A tryptophan on a helix, with an aspartate beside it and a strip of aliphatic side chains nearby, marks this site on the PsrA tetracyclin repressor-like C-terminal domain-containing protein from Frankia.

Target sequence: MESLPDLDMLWMGLCSTIRHGATAARLGAYTPGVVDALEPGVTPWAARMLAAEDLIRNAAAGLDSPQDRAVRLLLGLSPGTAGLRVSVRRARAADALRIAPASLRGDREHALMWDLAVQVCKLLLQR

Starting 64-residue minibinder: MIRIPTKVRTRKDFVRIIRELIRRTKNEEAKKFFRQFLKRYRKFSLKELAKYAKLLADIFYDVA

Every verdict on binding here comes from assessing interfaces in predicted structures, with nothing measured. Each mutant was built on, and compared with, the best design so far, called the reference. Replaced residues are always the binder's, and their contact partners the target's.

The first mutant was R40H/L55S. Arg40, on binder helix 2, had formed a salt bridge with Asp8 and leaned on Trp114, while Leu55, on helix 3, touched Val118. With these replacements, predicted binding weakened greatly. No reliable pose emerged, perhaps because a charge pair and a hydrophobic contact went together.

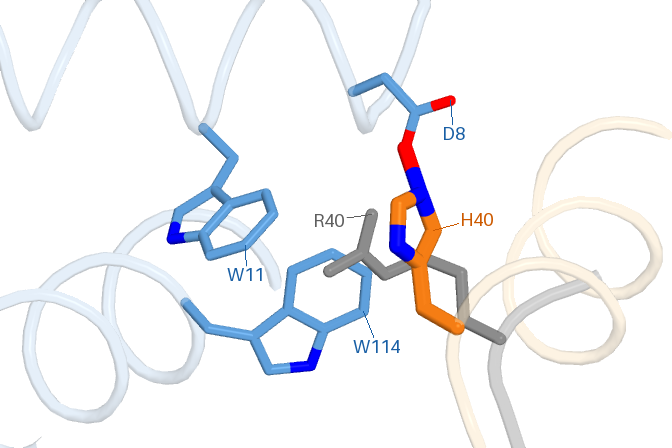
R40H, with the old side chain gray, the new one orange, and target Asp8, Trp11 and Trp114 blue. These views use one predicted model apiece and draw its polar contacts as dashes; a bond that most other predictions lack is treated as absent in the text.

R40K/F44M/Y52F changed three neighbors of target Trp114: Arg40, the loop residue Phe44, and Tyr52 of helix 3, which hydrogen-bonded to Trp114 and Asp115. Modelled binding was weaker. All three still touched the tryptophan, Lys40 kept the salt bridge and Phe52 reached Val118, making the lost hydroxyl a plausible cause.

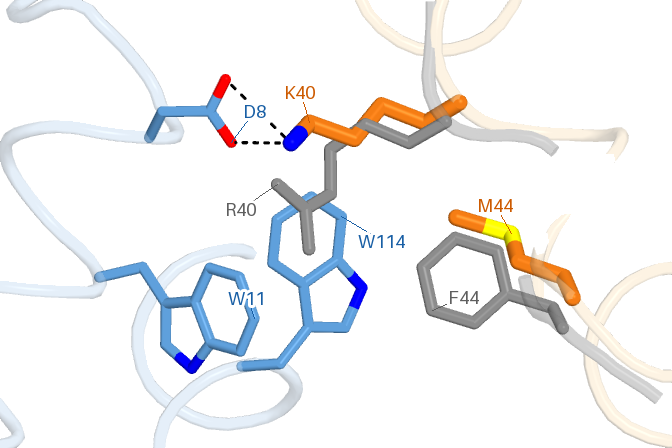
R40K and F44M beside target Asp8, Trp11 and Trp114.

In F33H/R40K/V63L, the lysine replacement joined changes at Phe33, which sat on helix 2 among Leu4, Leu7, Val118, Cys121 and Leu125, and at Val63, which touched Leu125. This mutant was predicted to associate far less readily. It could not be placed with confidence; polar histidine probably suited that greasy pocket poorly.

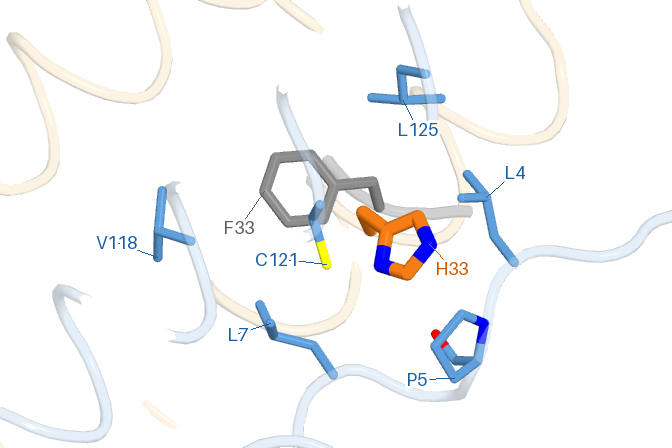
F33H among target Leu4, Leu7, Val118, Cys121 and Leu125.

Y52F alone removed the hydroxyl from the tyrosine that bonded to Trp114 and Asp115. The calculations indicated that this strongly disfavored complex formation. The ring stayed on Trp114 and binder Leu55 gained Lys122, so the missing hydrogen bonds apparently mattered in this background.

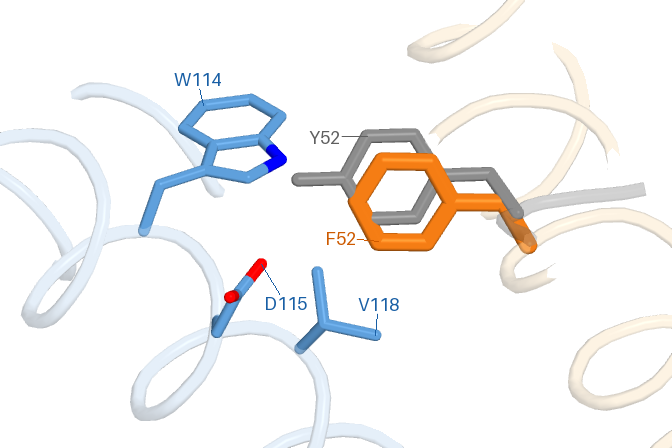
Y52F near target Trp114, Asp115 and Val118.

E29D/R40L/L55E shortened Glu29, which touched Ser3 and bonded to the Leu4 backbone, and replaced the partners of Asp8 and Val118. The complex was expected to be much looser, and no convincing arrangement was found. Removing a positive charge and adding a negative one probably suited this acidic site badly.

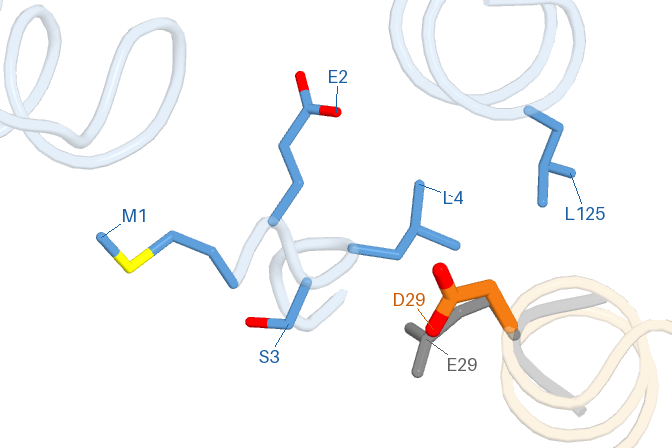
E29D near target Met1, Glu2, Ser3, Leu4 and Leu125.

F33M/Y52E replaced the ring in the leucine-lined pocket and the ring against Trp114. Once both were changed, computed binding fell sharply. The pose was uncertain, but glutamate would plausibly be repelled by target Asp115.

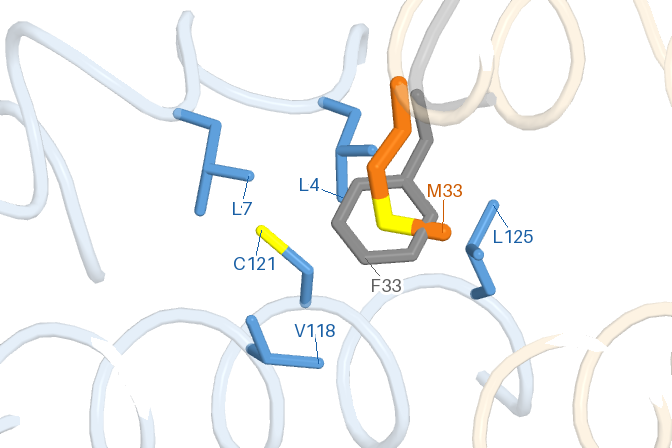
F33M among target Leu4, Leu7, Val118, Cys121 and Leu125.

K39R altered a helix 2 lysine that had no lasting contact with the target. Predicted binding was stronger, and this mutant became the reference. Arg39 had no steady partner either, so the contacts did not explain the gain.

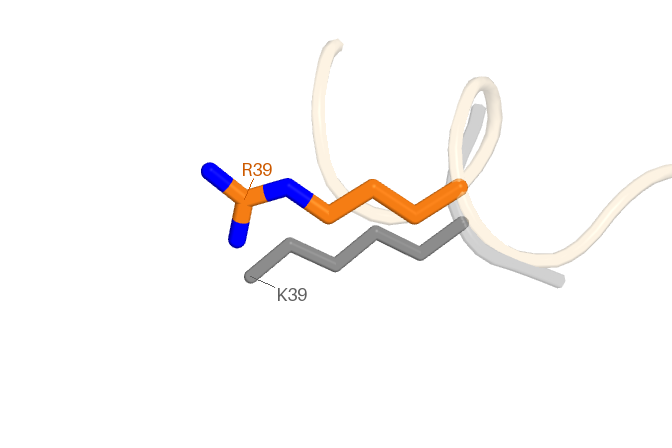
K39R, with no target residue near enough to draw.

E29N/E48R changed the glutamate at the Leu4 backbone and another, on helix 3, that had no regular partner. The mutant was predicted to associate more readily, and both replacements were carried forward. Asn29 kept the backbone bond and Arg48 formed a salt bridge with Asp115; binder Arg40 gained Trp11, while Tyr52 lost its bond to Trp114. The new charge pair is an attractive explanation, although neither replacement was tested alone.

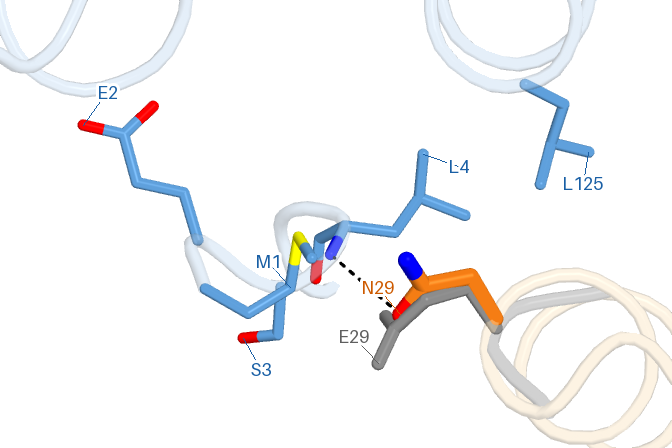
E29N near target Met1, Glu2, Ser3, Leu4 and Leu125.

F37S/I59E replaced Phe37, which reached from helix 2 to Leu7, Trp114 and Val118, and Ile59, which lay against Lys122. By calculation, the pair heavily disfavored binding. No dependable pose remained, suggesting that any attraction between glutamate and Lys122 could not repay the lost nonpolar surface.

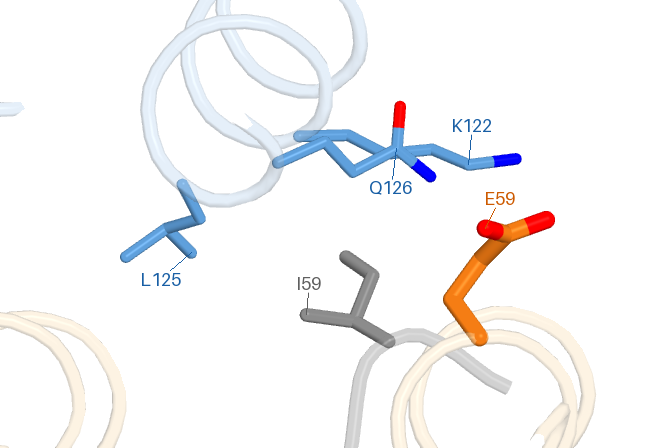
I59E laid onto the earlier design's pose, near target Lys122, Leu125 and Gln126.

F37L put a smaller hydrophobe at that same junction of Leu7, Trp114 and Val118. The modelled complex was looser. Leu37 missed Val118, and binder Arg40 and Tyr52 lost packing against the target's tryptophans. Despite new hydrogen bonds elsewhere, the full ring seemed to fill this space better.

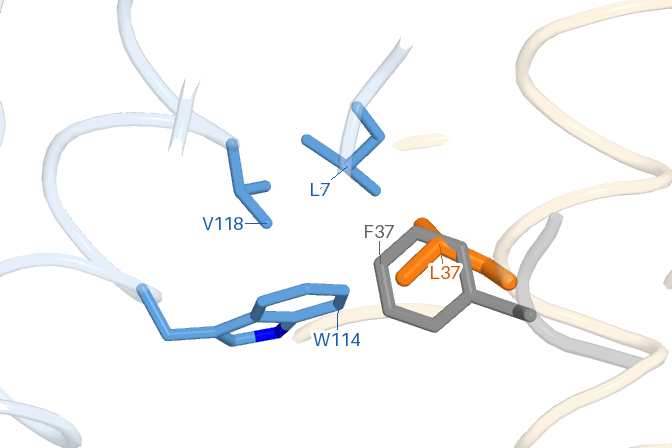
F37L beside target Leu7, Trp114 and Val118.

F33I/F44E changed the pocket phenylalanine and the loop residue resting on Trp114. With this pair introduced, predicted binding dropped steeply. Ile33 retained Leu4, Cys121 and Leu125, whereas Glu44 made no persistent contact. Uncovering the tryptophan may have been costly, as may placing a β-branched residue in the helix.

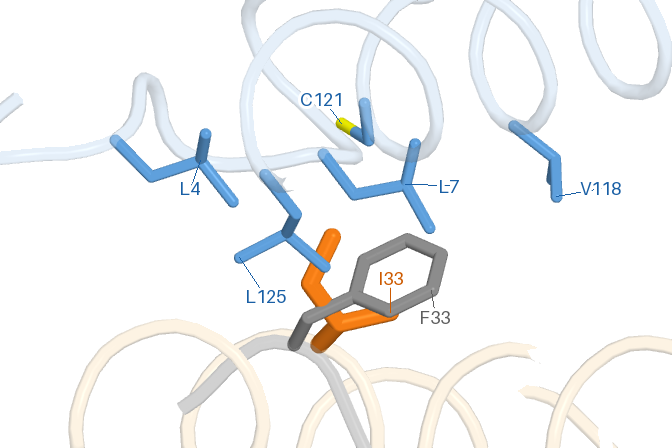
F33I among target Leu4, Leu7, Val118, Cys121 and Leu125.

F33L put leucine into the same pocket, between target Leu4 and Leu125. Computed binding was about the same, and the reference was kept. Leu33 touched only Cys121, but binder Lys32 and Gln36 gained hydrogen bonds to the Leu4 backbone and Asp6, respectively, which may have compensated.

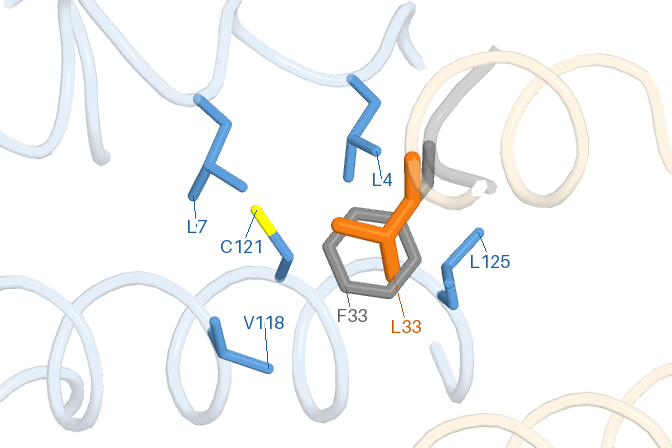
F33L among target Leu4, Leu7, Val118, Cys121 and Leu125.

T6I/N29V/Y52E changed a loop threonine with no stable contact, the asparagine bonded to Leu4, and the tyrosine on Trp114 and Asp115. Association was predicted to be far poorer. Val29 packed against Ser3, Leu4 and Leu125 without the backbone bond, and Glu52 sat close to Asp115, where the like charges probably repelled.

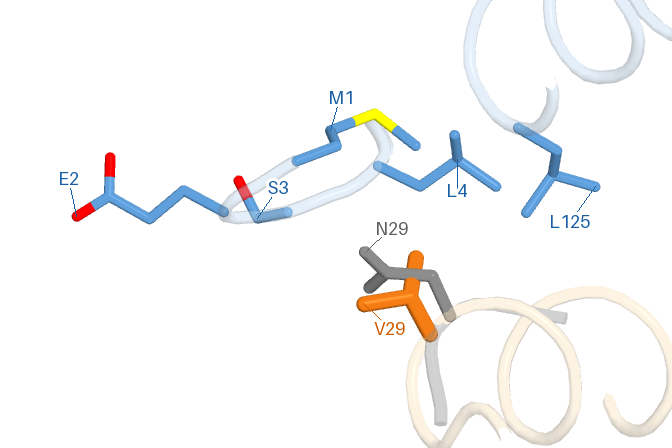
N29V near target Met1, Glu2, Ser3, Leu4 and Leu125.

R48F/K51R/V63Y replaced both salt-bridge partners of Asp115, along with the valine on Leu125. The calculations showed complex formation to be strongly disfavored. Arg51 kept its bridge and Tyr63 stayed on Leu125, but Phe48 lay on Trp114 instead of pairing with Asp115. That loss may have contributed, as may the broken bond from binder Asp62 to Gln126.

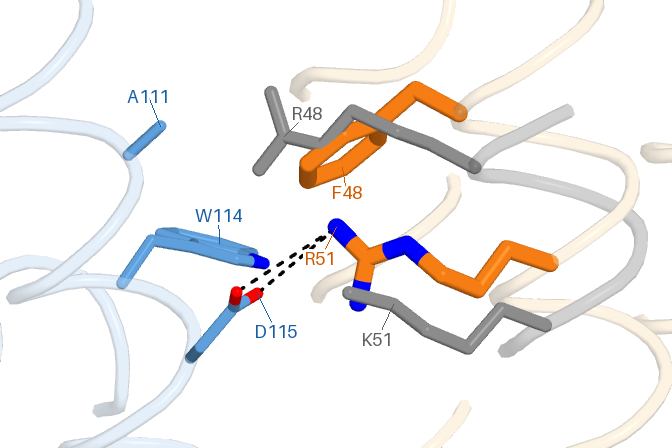
R48F and K51R beside target Ala111, Trp114 and Asp115.

R40F/R48W/K51H exchanged the basic residues paired with Asp8 and Asp115 for rings. The predicted complex was far looser. Phe40 touched Trp114 and Trp48 touched Ala111, while His51 found no partner. Aromatic packing apparently could not stand in for the salt bridges.

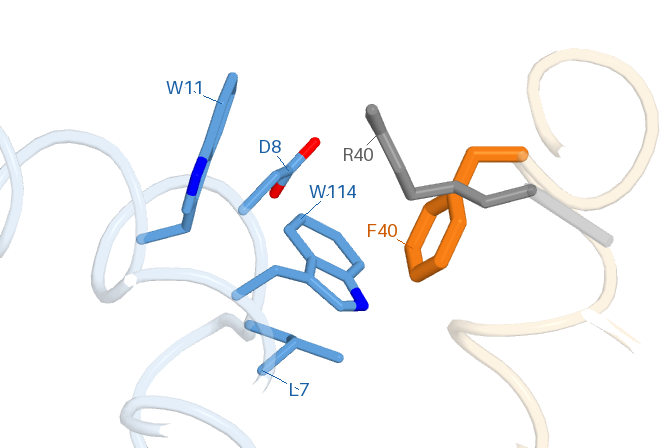
R40F beside target Leu7, Asp8, Trp11 and Trp114.

K32E/F33A/R40P changed a lysine that grazed Ser3 and Leu4, the pocket phenylalanine, and the arginine on Asp8, Trp11 and Trp114. With all three in place, modelled binding weakened drastically. The binder had no well-defined placement; alanine probably left the pocket empty, and proline may have distorted helix 2.

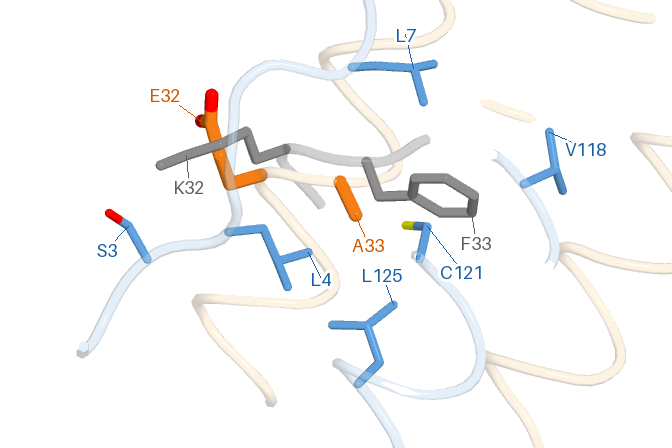
F33A and K32E near target Ser3, Leu4, Leu7, Val118, Cys121 and Leu125.

Q36V/R48V/I59Q replaced Gln36, which touched Asp6 and bonded to the Leu7 backbone, plus the partners of Asp115 and Lys122. Expected binding was much weaker. Without a trustworthy pose the cause was unclear, though losing the Arg48 salt bridge was again a candidate.

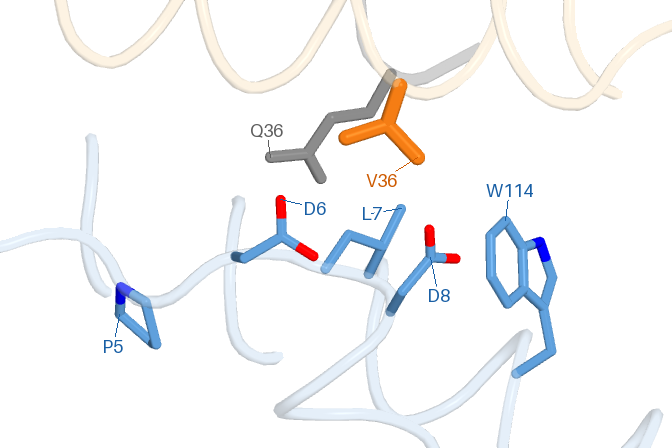
Q36V near target Pro5, Asp6, Leu7, Asp8 and Trp114.

F33L/Q36A/Y52F trimmed the pocket residue, the glutamine on Asp6 and Leu7, and the tyrosine bonded to Asp115. This mutant was predicted to associate more readily and became the reference. Leu33 touched Cys121, Ala36 touched Leu7 and Phe52 stayed on Trp114. Binder Ala30 reached Leu125 and Lys32 bonded to the Leu4 backbone, while Lys51 left Asp115. Smaller side chains may have let helix 2 settle closer, and Arg48, absent when Y52F was tried earlier, may have made the hydroxyl dispensable. No single replacement could be credited.

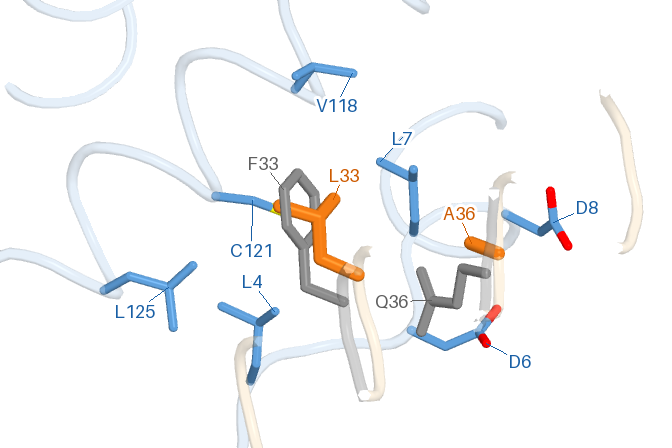
F33L and Q36A near target Leu4, Asp6, Leu7, Cys121 and Leu125.

K7D reversed the charge of a binder loop residue with no sustained target contact. The calculations indicated an essentially neutral effect on binding, so the reference stood. The aspartate also had no partner, as would fit a position outside the interface.

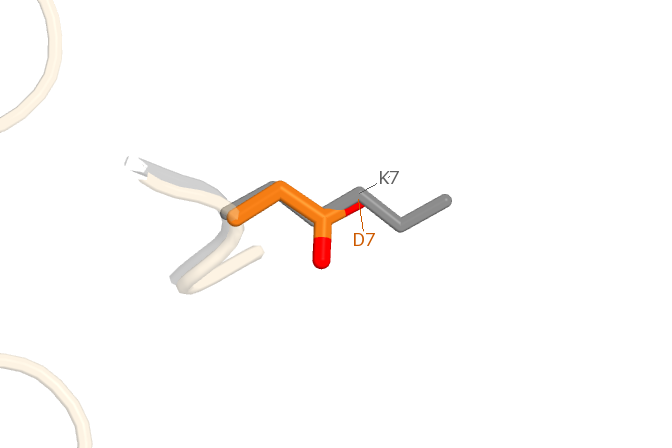
K7D, with no target residue near enough to draw.

The best design overall carried E29N/F33L/Q36A/K39R/E48R/Y52F. Its interface was confidently modelled, and its predicted binding was far better than that of the start.

Final sequence: MIRIPTKVRTRKDFVRIIRELIRRTKNENAKKLFRAFLRRYRKFSLKRLAKFAKLLADIFYDVA

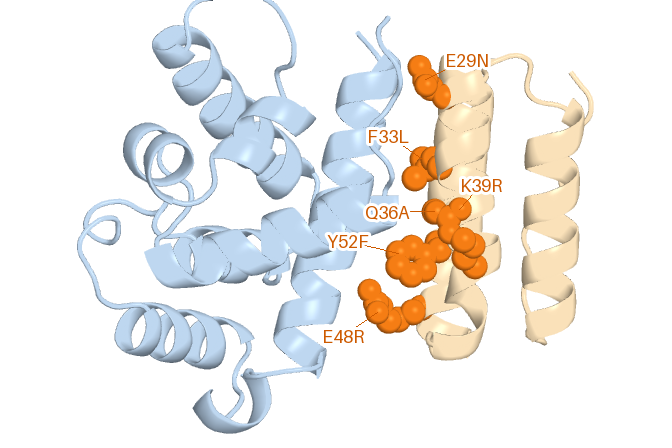
The final complex, with the target pale blue, the binder pale orange, and side chains that differ from the start as orange spheres.

For this target, the predictions favored a hydrophobic core edged with positive charge. Binder Phe37, Phe44 and an aromatic residue at 52 surrounded Trp114, while Leu55, Ile59 and Val63 followed the target helix along Val118, Lys122 and Leu125. Position 33 accepted phenylalanine or leucine, and alanine at 36 sufficed against Leu7 in the final combination. At the rim, Arg40 paired with Asp8 and Arg48 with Asp115; in the final model, Arg39 also reached Asp6 and Asp8, and Lys51 reached target Asp64. Binder Asn29 and Lys32 hydrogen-bonded to the target's N-terminal backbone, and Asp62 to Gln126.

The predictions argued against shrinking Phe37, and against dropping the hydroxyl at 52 without other changes, Arg48 being the likely compensation. Mutants that put polar or acidic side chains into the core, or gave up the positive charge at 40 or 48, also fared badly, although those replacements always came with others.